A tryptophan sits among the helices of this target, a DUF1311 domain-containing protein from Fluviicola, at one end of a site that stretches across to a short strand and loop. Our starting binder is a 63-residue miniprotein with three helices and a strand of its own.

Target sequence: MFKYIFFLVWIFTFNADAQNVVSVHLEDVFCQLDSYNLLICTYDSVENRIRLYDDSIYDHFPRGCTLGWDEARCEKWNSDHERLVREQELVWANASLMIDSLNNEVKNELKSISEQYCLLNKIDLFLTSDEPPLFGITPKDVSEEFAAYILSLK

Starting binder: RRRESFAVRYALRKLREMLEKTGSEKVEKLIREIEENPDNPEILIKFALVLLNNGSFAFIFAR

Modelled complex:
């Protein structure tokens, strides 16, 4: 009788320790994060701006300083072309900073939500990768439960 | 010749920087995957995953 009680306590303790380490496949949950959706929209917006400059530069490139142009016209063409290239480089640089910031926002949002989820569910270790396993422990995959939790916060 | 999107060019630049710092095989694998198929719609989500996981496991709580 007491042997079954000790065995059951041992099993519950071991199972509780296994349930304290979880993993989430983030590819299944990113689309539910508001910051990630903003990041994707920002990539599209930047792409459109870069393409507008590409189109403008392309229109100038086929018409470069050609036969029959005087020096003033050639200088204006070169100046306009250099200006468009510099403006595109600035768009690229500013977009890169904005994307860097948005990536940090995704990370911070995910960290905040995962911390709250772990508090509510008594989780000691939340992994966003299933490789390598921590000390031979196989984390419980809670991707579906975590995705449902994110939706409940909206 | 090449009209790679901003997203692909940005991701490759960041991943090459990470590869130089870490030597991560996952980063190198993703770089090759993007170079072989730059039109893959999953690039941005795979890139976001690598940005989050590169450098360590995330410890949210310790007992």
């Amino acid at each position: 009788m007491f042997k079954y009680i000790f065995f059951l306590v041992w099993i519950f303790t071991f199972n509780a320790d296994a349930q304290n380490v979880v993993s989430v496949h983030l590819e299944d949950v990113f689309c539910q994060l508001d910051s990630y959706n903003l990041l994707i929209c920002t990539y599209d917006s930047v792409e459109n701006r870069i393409r507008l400059y590409d189109d403008s530069i392309y229109d100038h490139f086929p018409r470069g300083c050609t036969l029959g142009w005087d020096e003033a016209r050639c200088e204006k063409w070169n100046s306009d072309h250099e200006r468009l290239v510099r403006e595109q480089e600035l768009v690229w640089a500013n977009a890169s900073l904005m994307i860097d910031s948005l990536n940090n926002e995704v990370k911070n949002e995910l960290k905040s939500i995962s911390e709250q989820y772990c508090l509510l569910n008594k989780i000691d270790l939340f992994l966003t990768s299933d490789e390598p396993p921590l000390f031979g422990i196989t984390p419980k995959d809670v991707s579906e439960e975590f995705a449902a939790y994110i939706l409940s916060l909206k | 010749r090449r009209r790679e999107s901003f997203a692909v060019r940005y991701a490759l630049r960041k991943l090459r920087e990470m590869l130089e710092k870490t030597g991560s095989e996952k980063v190198e694998k993703l770089i090759r995957e993007i170079e072989e198929n730059p039109d893959n719609p999953e690039i941005l989500i795979k890139f976001a995953l690598v940005l989050l996981n590169n450098g360590s496991f995330a410890f949210i709580f310790a007992r």

Nothing here is measured in a lab: every structure and every outcome is a computer prediction. Each mutant is made from the best design so far, and its mutations carry forward only if it improves on that design.

We begin with L49T/F61I. The binder's Leu49 rests against target Leu26 and Phe30, while its Phe61 covers target Glu115, Cys118 and Leu119. This mutant's predicted affinity rises far above that of the starting design, so both mutations stay. Thr49 now meets target Glu27, and Ile61 keeps only target Cys118. Smaller side chains may let the binder settle more comfortably, though the contacts don't explain so large a gain.

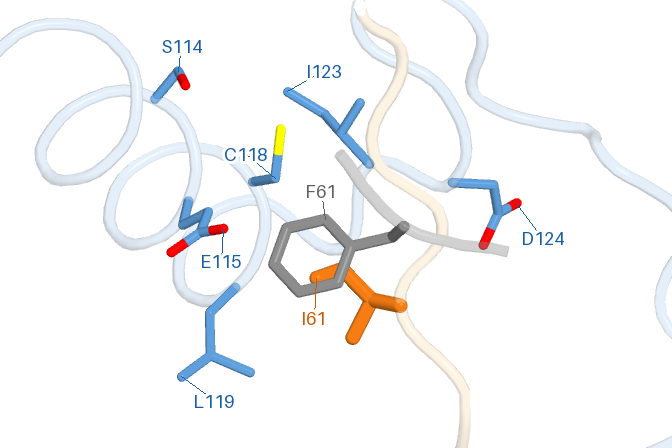
F61I beside target Glu115, Cys118 and Leu119, with the old side chain gray, the new one orange and target residues blue. In every panel, a dashed line is a polar contact in that particular model; the discussion ignores those that don't recur across predictions.

R9D/R13N changes the binder's first helix, where Arg9 lies against target Trp92 and Arg13 grazes target Ser96. Should the binder carry this pair, its affinity is expected to fall sharply. The model can no longer place it with confidence. Arginine can lay its long, positively charged side chain over an aromatic ring, and a short, negative aspartate is probably a poor substitute.

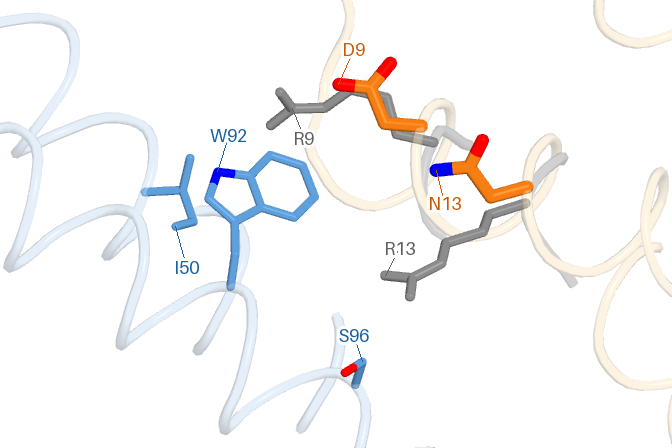
R9D/R13N with target Ile50, Trp92 and Ser96.

F6W/R9F replaces Arg9 along with the binder's Phe6, which nestles among target Tyr43, Val46, Trp92, Ala95 and Ile99. Should these be adopted, the target is predicted to be held much more weakly. Yet Trp6 keeps those neighbors and adds target Ile50, and Phe9 still meets target Trp92. The contacts offer no explanation, although the larger ring might crowd the pocket.

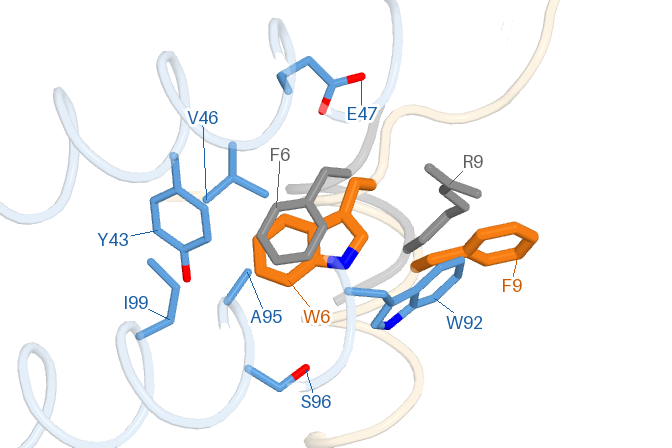
F6W/R9F among target Tyr43, Val46, Trp92 and Ile99.

Next is R3P/F47I/F59K. In the binder, Arg3 forms a salt bridge with target Asp54, Phe47 brushes target Tyr43, and Phe59 sits against target Ser114, Glu115 and Phe126. By prediction, the trio may render the binder less potent than the best design so far. Pro3 and Ile47 find no steady partner, and Lys59 only skims target Phe126. Losing either the charge pair or the aromatic packing could be responsible.

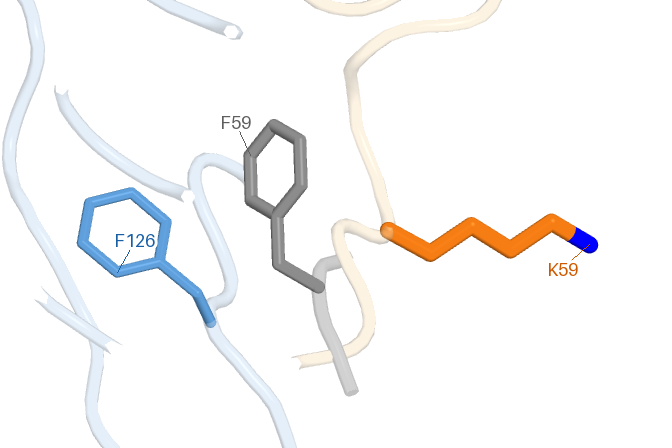
F59K near target Phe126, with the old binder laid onto the new pose.

A48M/L52Q/F57T alters the third helix and the following loop. Binder Ala48 touches target Phe30, Leu52 touches target Leu26, Phe30 and Lys107, and Phe57 touches target Leu110 and Thr128. The model suggests that this leaves affinity about where it was. Met48 reaches on to target Tyr36, Leu39 and Val106, and Gln52 hydrogen-bonds to the backbone of target Asn103, but Thr57 makes only glancing contact. Gains and losses may cancel.

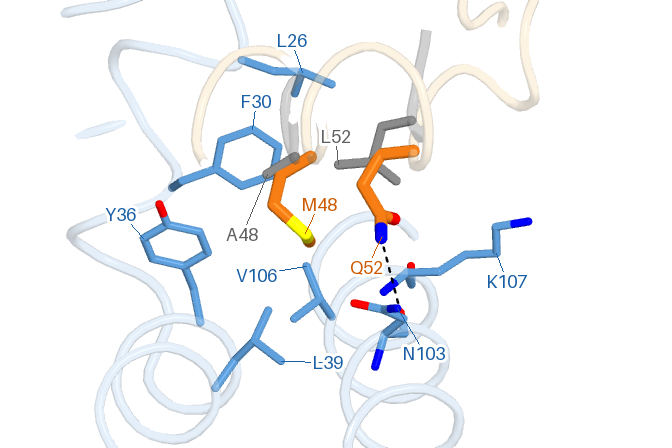
A48M/L52Q with target Phe30, Tyr36, Asn103 and Val106.

F6Y/F59P/I60D changes the binder's pocket-filling Phe6 and two strand residues, Phe59 and Ile60, the latter lying against target Leu125. In this model, the mutant appears far worse at binding. No reliable arrangement of the complex emerges. A hydroxyl in a greasy pocket, a proline in a strand and a charge beside a leucine are all plausible causes.

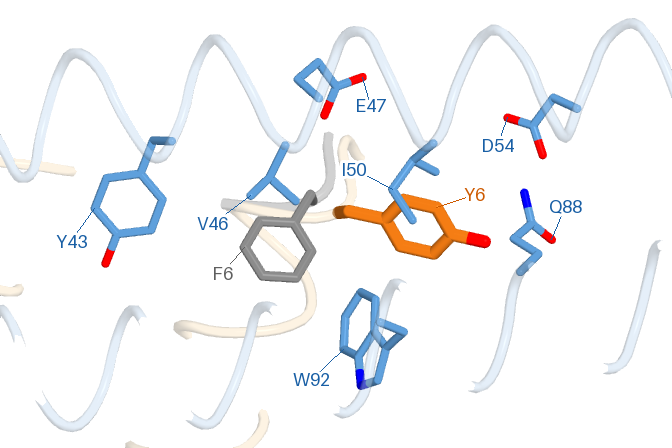
F6Y laid onto the earlier design's pose, near target Tyr43, Val46 and Trp92.

Y10F/F59L pairs another replacement of binder Phe59 with one of Tyr10, which leans on target Ser96 and Ile99 and hydrogen-bonds to target Asp100. The mutant's computed affinity probably stays level with the best design so far. Phe10 loses the hydrogen bond, keeps the packing and adds target Tyr43, while Leu59 brushes target Phe126 and Leu127. The ring at position 10 may matter more than its hydroxyl.

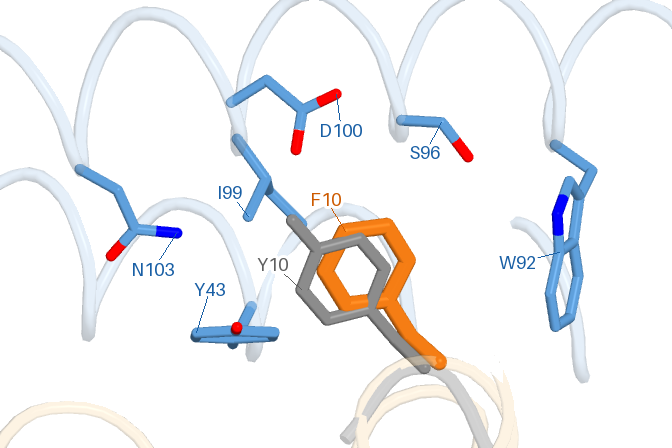
Y10F with target Tyr43, Ser96, Ile99 and Asp100.

N53L/I61V/R63L moves toward the binder's tail. Asn53 hydrogen-bonds to both the backbone and side chain of target Thr128, Ile61 touches target Cys118, and Arg63 touches target Lys122. Should the binder carry these mutations, its modelled affinity will fall. Leu53 lies against target Leu26 and Thr128, and the other two replacements hardly reach the target. Leucine's side chain cannot form hydrogen bonds, which may account for part of the loss.

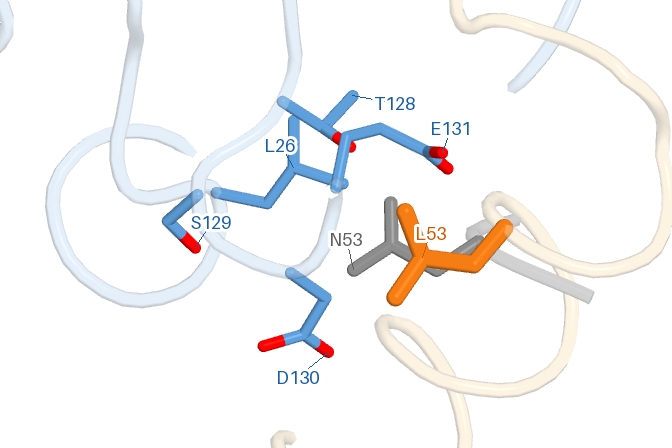
N53L beside target Leu26, Thr128 and Ser129.

F6M/L51K swaps the binder's pocket phenylalanine together with Leu51, a neighbor of target Asn103. Should the pair be adopted, the predicted hold on the target will be much weaker. The model finds no convincing way to dock this mutant. Flexible methionine may fill the pocket less well than a flat ring, or the lysine's charge may be unwelcome at the interface.

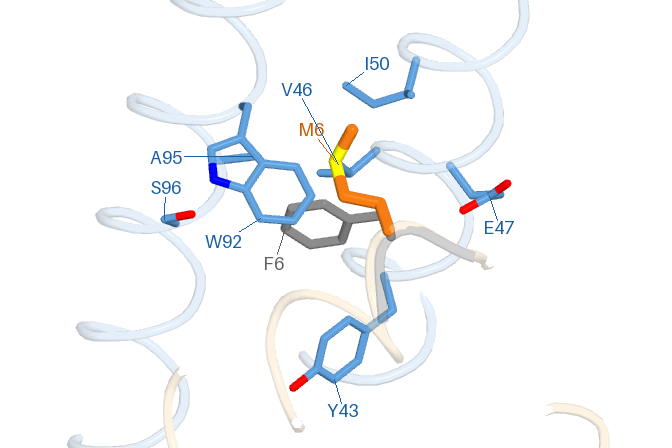
F6M laid onto the earlier design's pose, among target Tyr43, Val46, Trp92 and Ala95.

E4S/F47L involves binder Glu4, which has no steady partner, and Phe47, which grazes target Tyr43. The prediction is that it may leave the binder about as potent as before. Ser4 is likewise unengaged and Leu47 makes the same light contact, so neither position seems to bear much load.

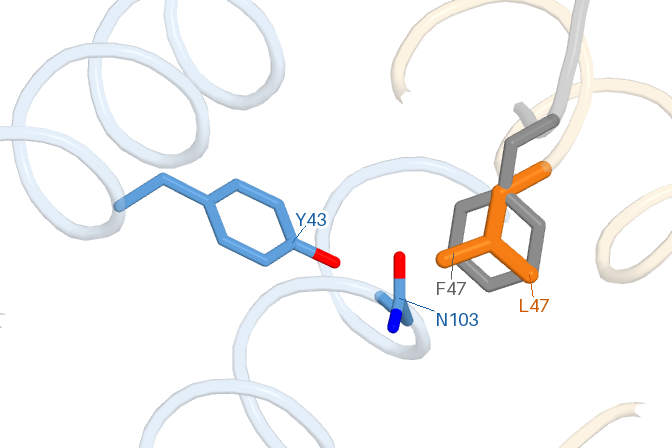
F47L near target Tyr43 and Asn103.

N53Q/I61L revisits the binder's hydrogen bonds to target Thr128 and its contact with target Cys118. The model suggests that affinity remains roughly unchanged. Gln53 still bonds to the backbone of target Thr128 and also meets target Ser129, while Leu61 just reaches target Asp124. Retaining an amide at position 53 probably preserves what is useful there.

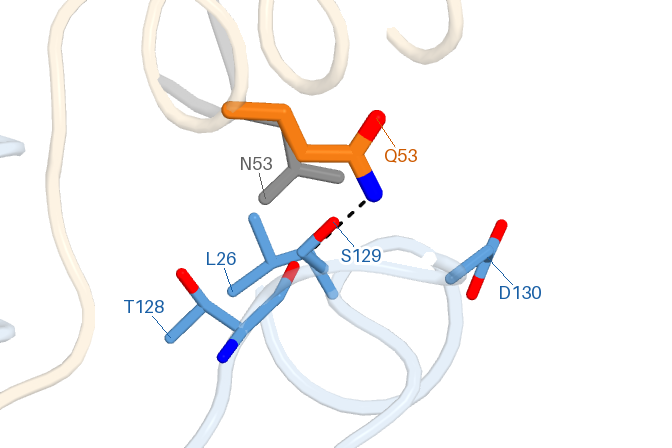
N53Q with target Leu26, Thr128 and Ser129.

R3L/F6Y/N53R affects the binder's salt bridge to target Asp54, its ring in the pocket and its bonds to target Thr128. In this model, the combination appears to leave the binder far worse at binding. Its placement is too uncertain to read contacts from. Both mutants containing Tyr6 fare badly, which casts suspicion on the hydroxyl without isolating it.

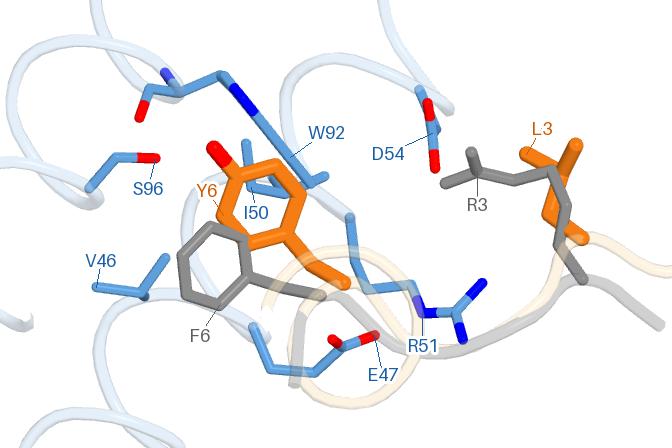
R3L/F6Y laid onto the earlier design's pose, near target Ile50, Asp54 and Trp92.

In K26S/F57A/F59Y, the binder trades Lys26, paired with target Asp130, Phe57, against target Leu110 and Thr128, and Phe59, against target Ser114, Glu115 and Phe126. Predicted affinity probably stays level with the best design so far. Ser26 loses touch, Ala57 makes a backbone hydrogen bond to target Ser129, and Tyr59 shifts to target Lys111 and Thr128. The salt bridge and the ring at position 57 both look replaceable.

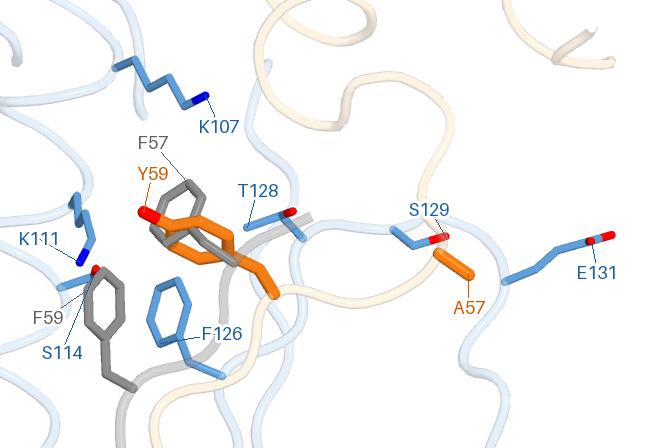
F57A/F59Y near target Lys111, Thr128 and Ser129, with the old binder laid onto the new pose.

I45P/A48T/F57P changes binder Phe57 again, along with Ile45, which touches target Glu27 and Phe30, and Ala48, also on Phe30. Should the binder carry all three, its affinity is predicted to rise, and this becomes the best design so far. Pro45 keeps target Glu27, Thr48 spans target Phe30 and Tyr36, and Pro57 skims target Ser129. Binder Arg63 gains a salt bridge to target Asp124, though binder Glu42 approaches the similarly charged target Glu27. The prolines may steady the backbone in a useful shape, but no single mutation can take the credit.

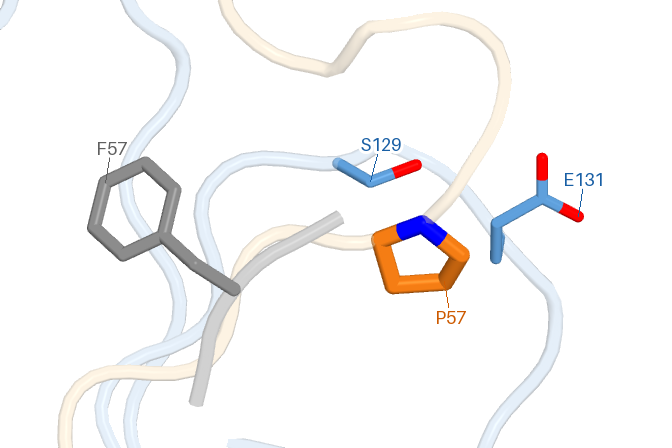
F57P near target Ser129 and Glu131, with the old binder laid onto the new pose.

I60P/I61L/A62V acts on this updated binder, whose Ile60 and Ala62 make backbone hydrogen bonds with target Phe126 and Asp124, while Ile61 brushes target Asp124 and Leu125. Should it be adopted, the target is expected to be held about equally tightly. Both backbone bonds disappear, but Leu61 settles against target Asp124 and Leu125, and Val62 against target Glu115 and Leu119. The new packing may compensate.

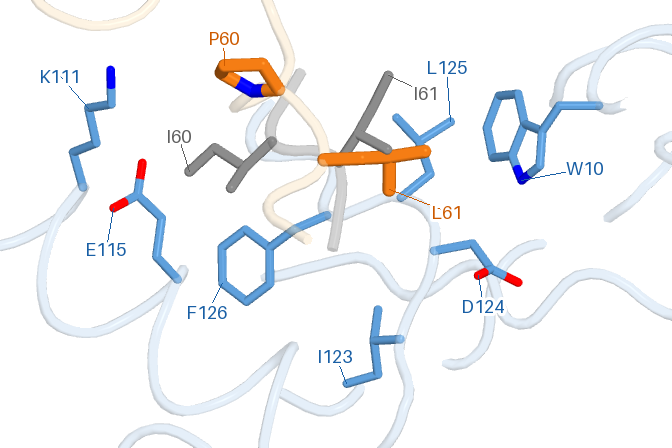
I60P/I61L with target Lys111, Asp124, Leu125 and Phe126.

L44I/L52I/A62V exchanges binder Leu44, on target Ile40 and Tyr43, Leu52, on target Phe30 and Lys107, and Ala62, on target Cys118. In this model, the binder appears no better or worse at binding. Those contacts all survive, with Ile52 adding target Leu26 and Leu110, and Val62 adding target Leu119 and Ile123. These surfaces seem to accept similar hydrophobic shapes without rewarding extra contact.

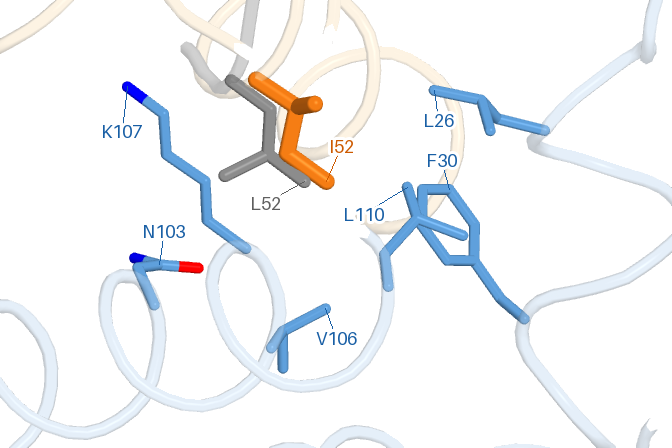
L52I among target Leu26, Phe30, Lys107 and Leu110.

The best design overall combines L49T/F61I with I45P/A48T/F57P. Its interface is confidently modelled, and it is predicted to bind far better than the start.

Final binder: RRRESFAVRYALRKLREMLEKTGSEKVEKLIREIEENPDNPEILPKFTTVLLNNGSPAFIIAR

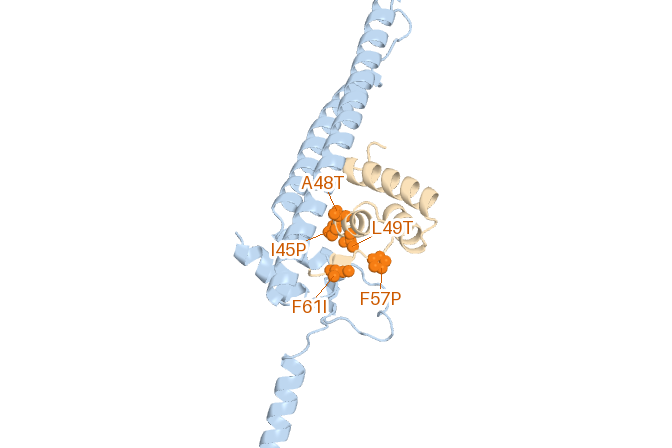
The final complex, with the target pale blue, the binder pale orange and side chains that differ from the start as orange spheres.

So what does this target want? On the binder's first helix, the predictions favor Phe6 in the hydrophobic pocket lined by target Tyr43 and Trp92, Arg9 against that tryptophan, and an aromatic ring at position 10. On the third helix, they favor aliphatic side chains at 44 and 51, compact residues at 45, 48 and 49 facing the patch around target Phe30, a medium-sized uncharged residue at 52, and an amide at 53 to bond with target Thr128. The tail lies along target Asp124 to Thr128 and appears to need no large rings at binder positions 57 or 61.

The predictions argue most strongly against replacing binder Phe6 or Arg9, and also against putting charges at strand positions 59 and 60, although each of those mutations comes bundled with others. They give little reason to chase extra contacts, since several mutants touch new parts of the target with no computed gain.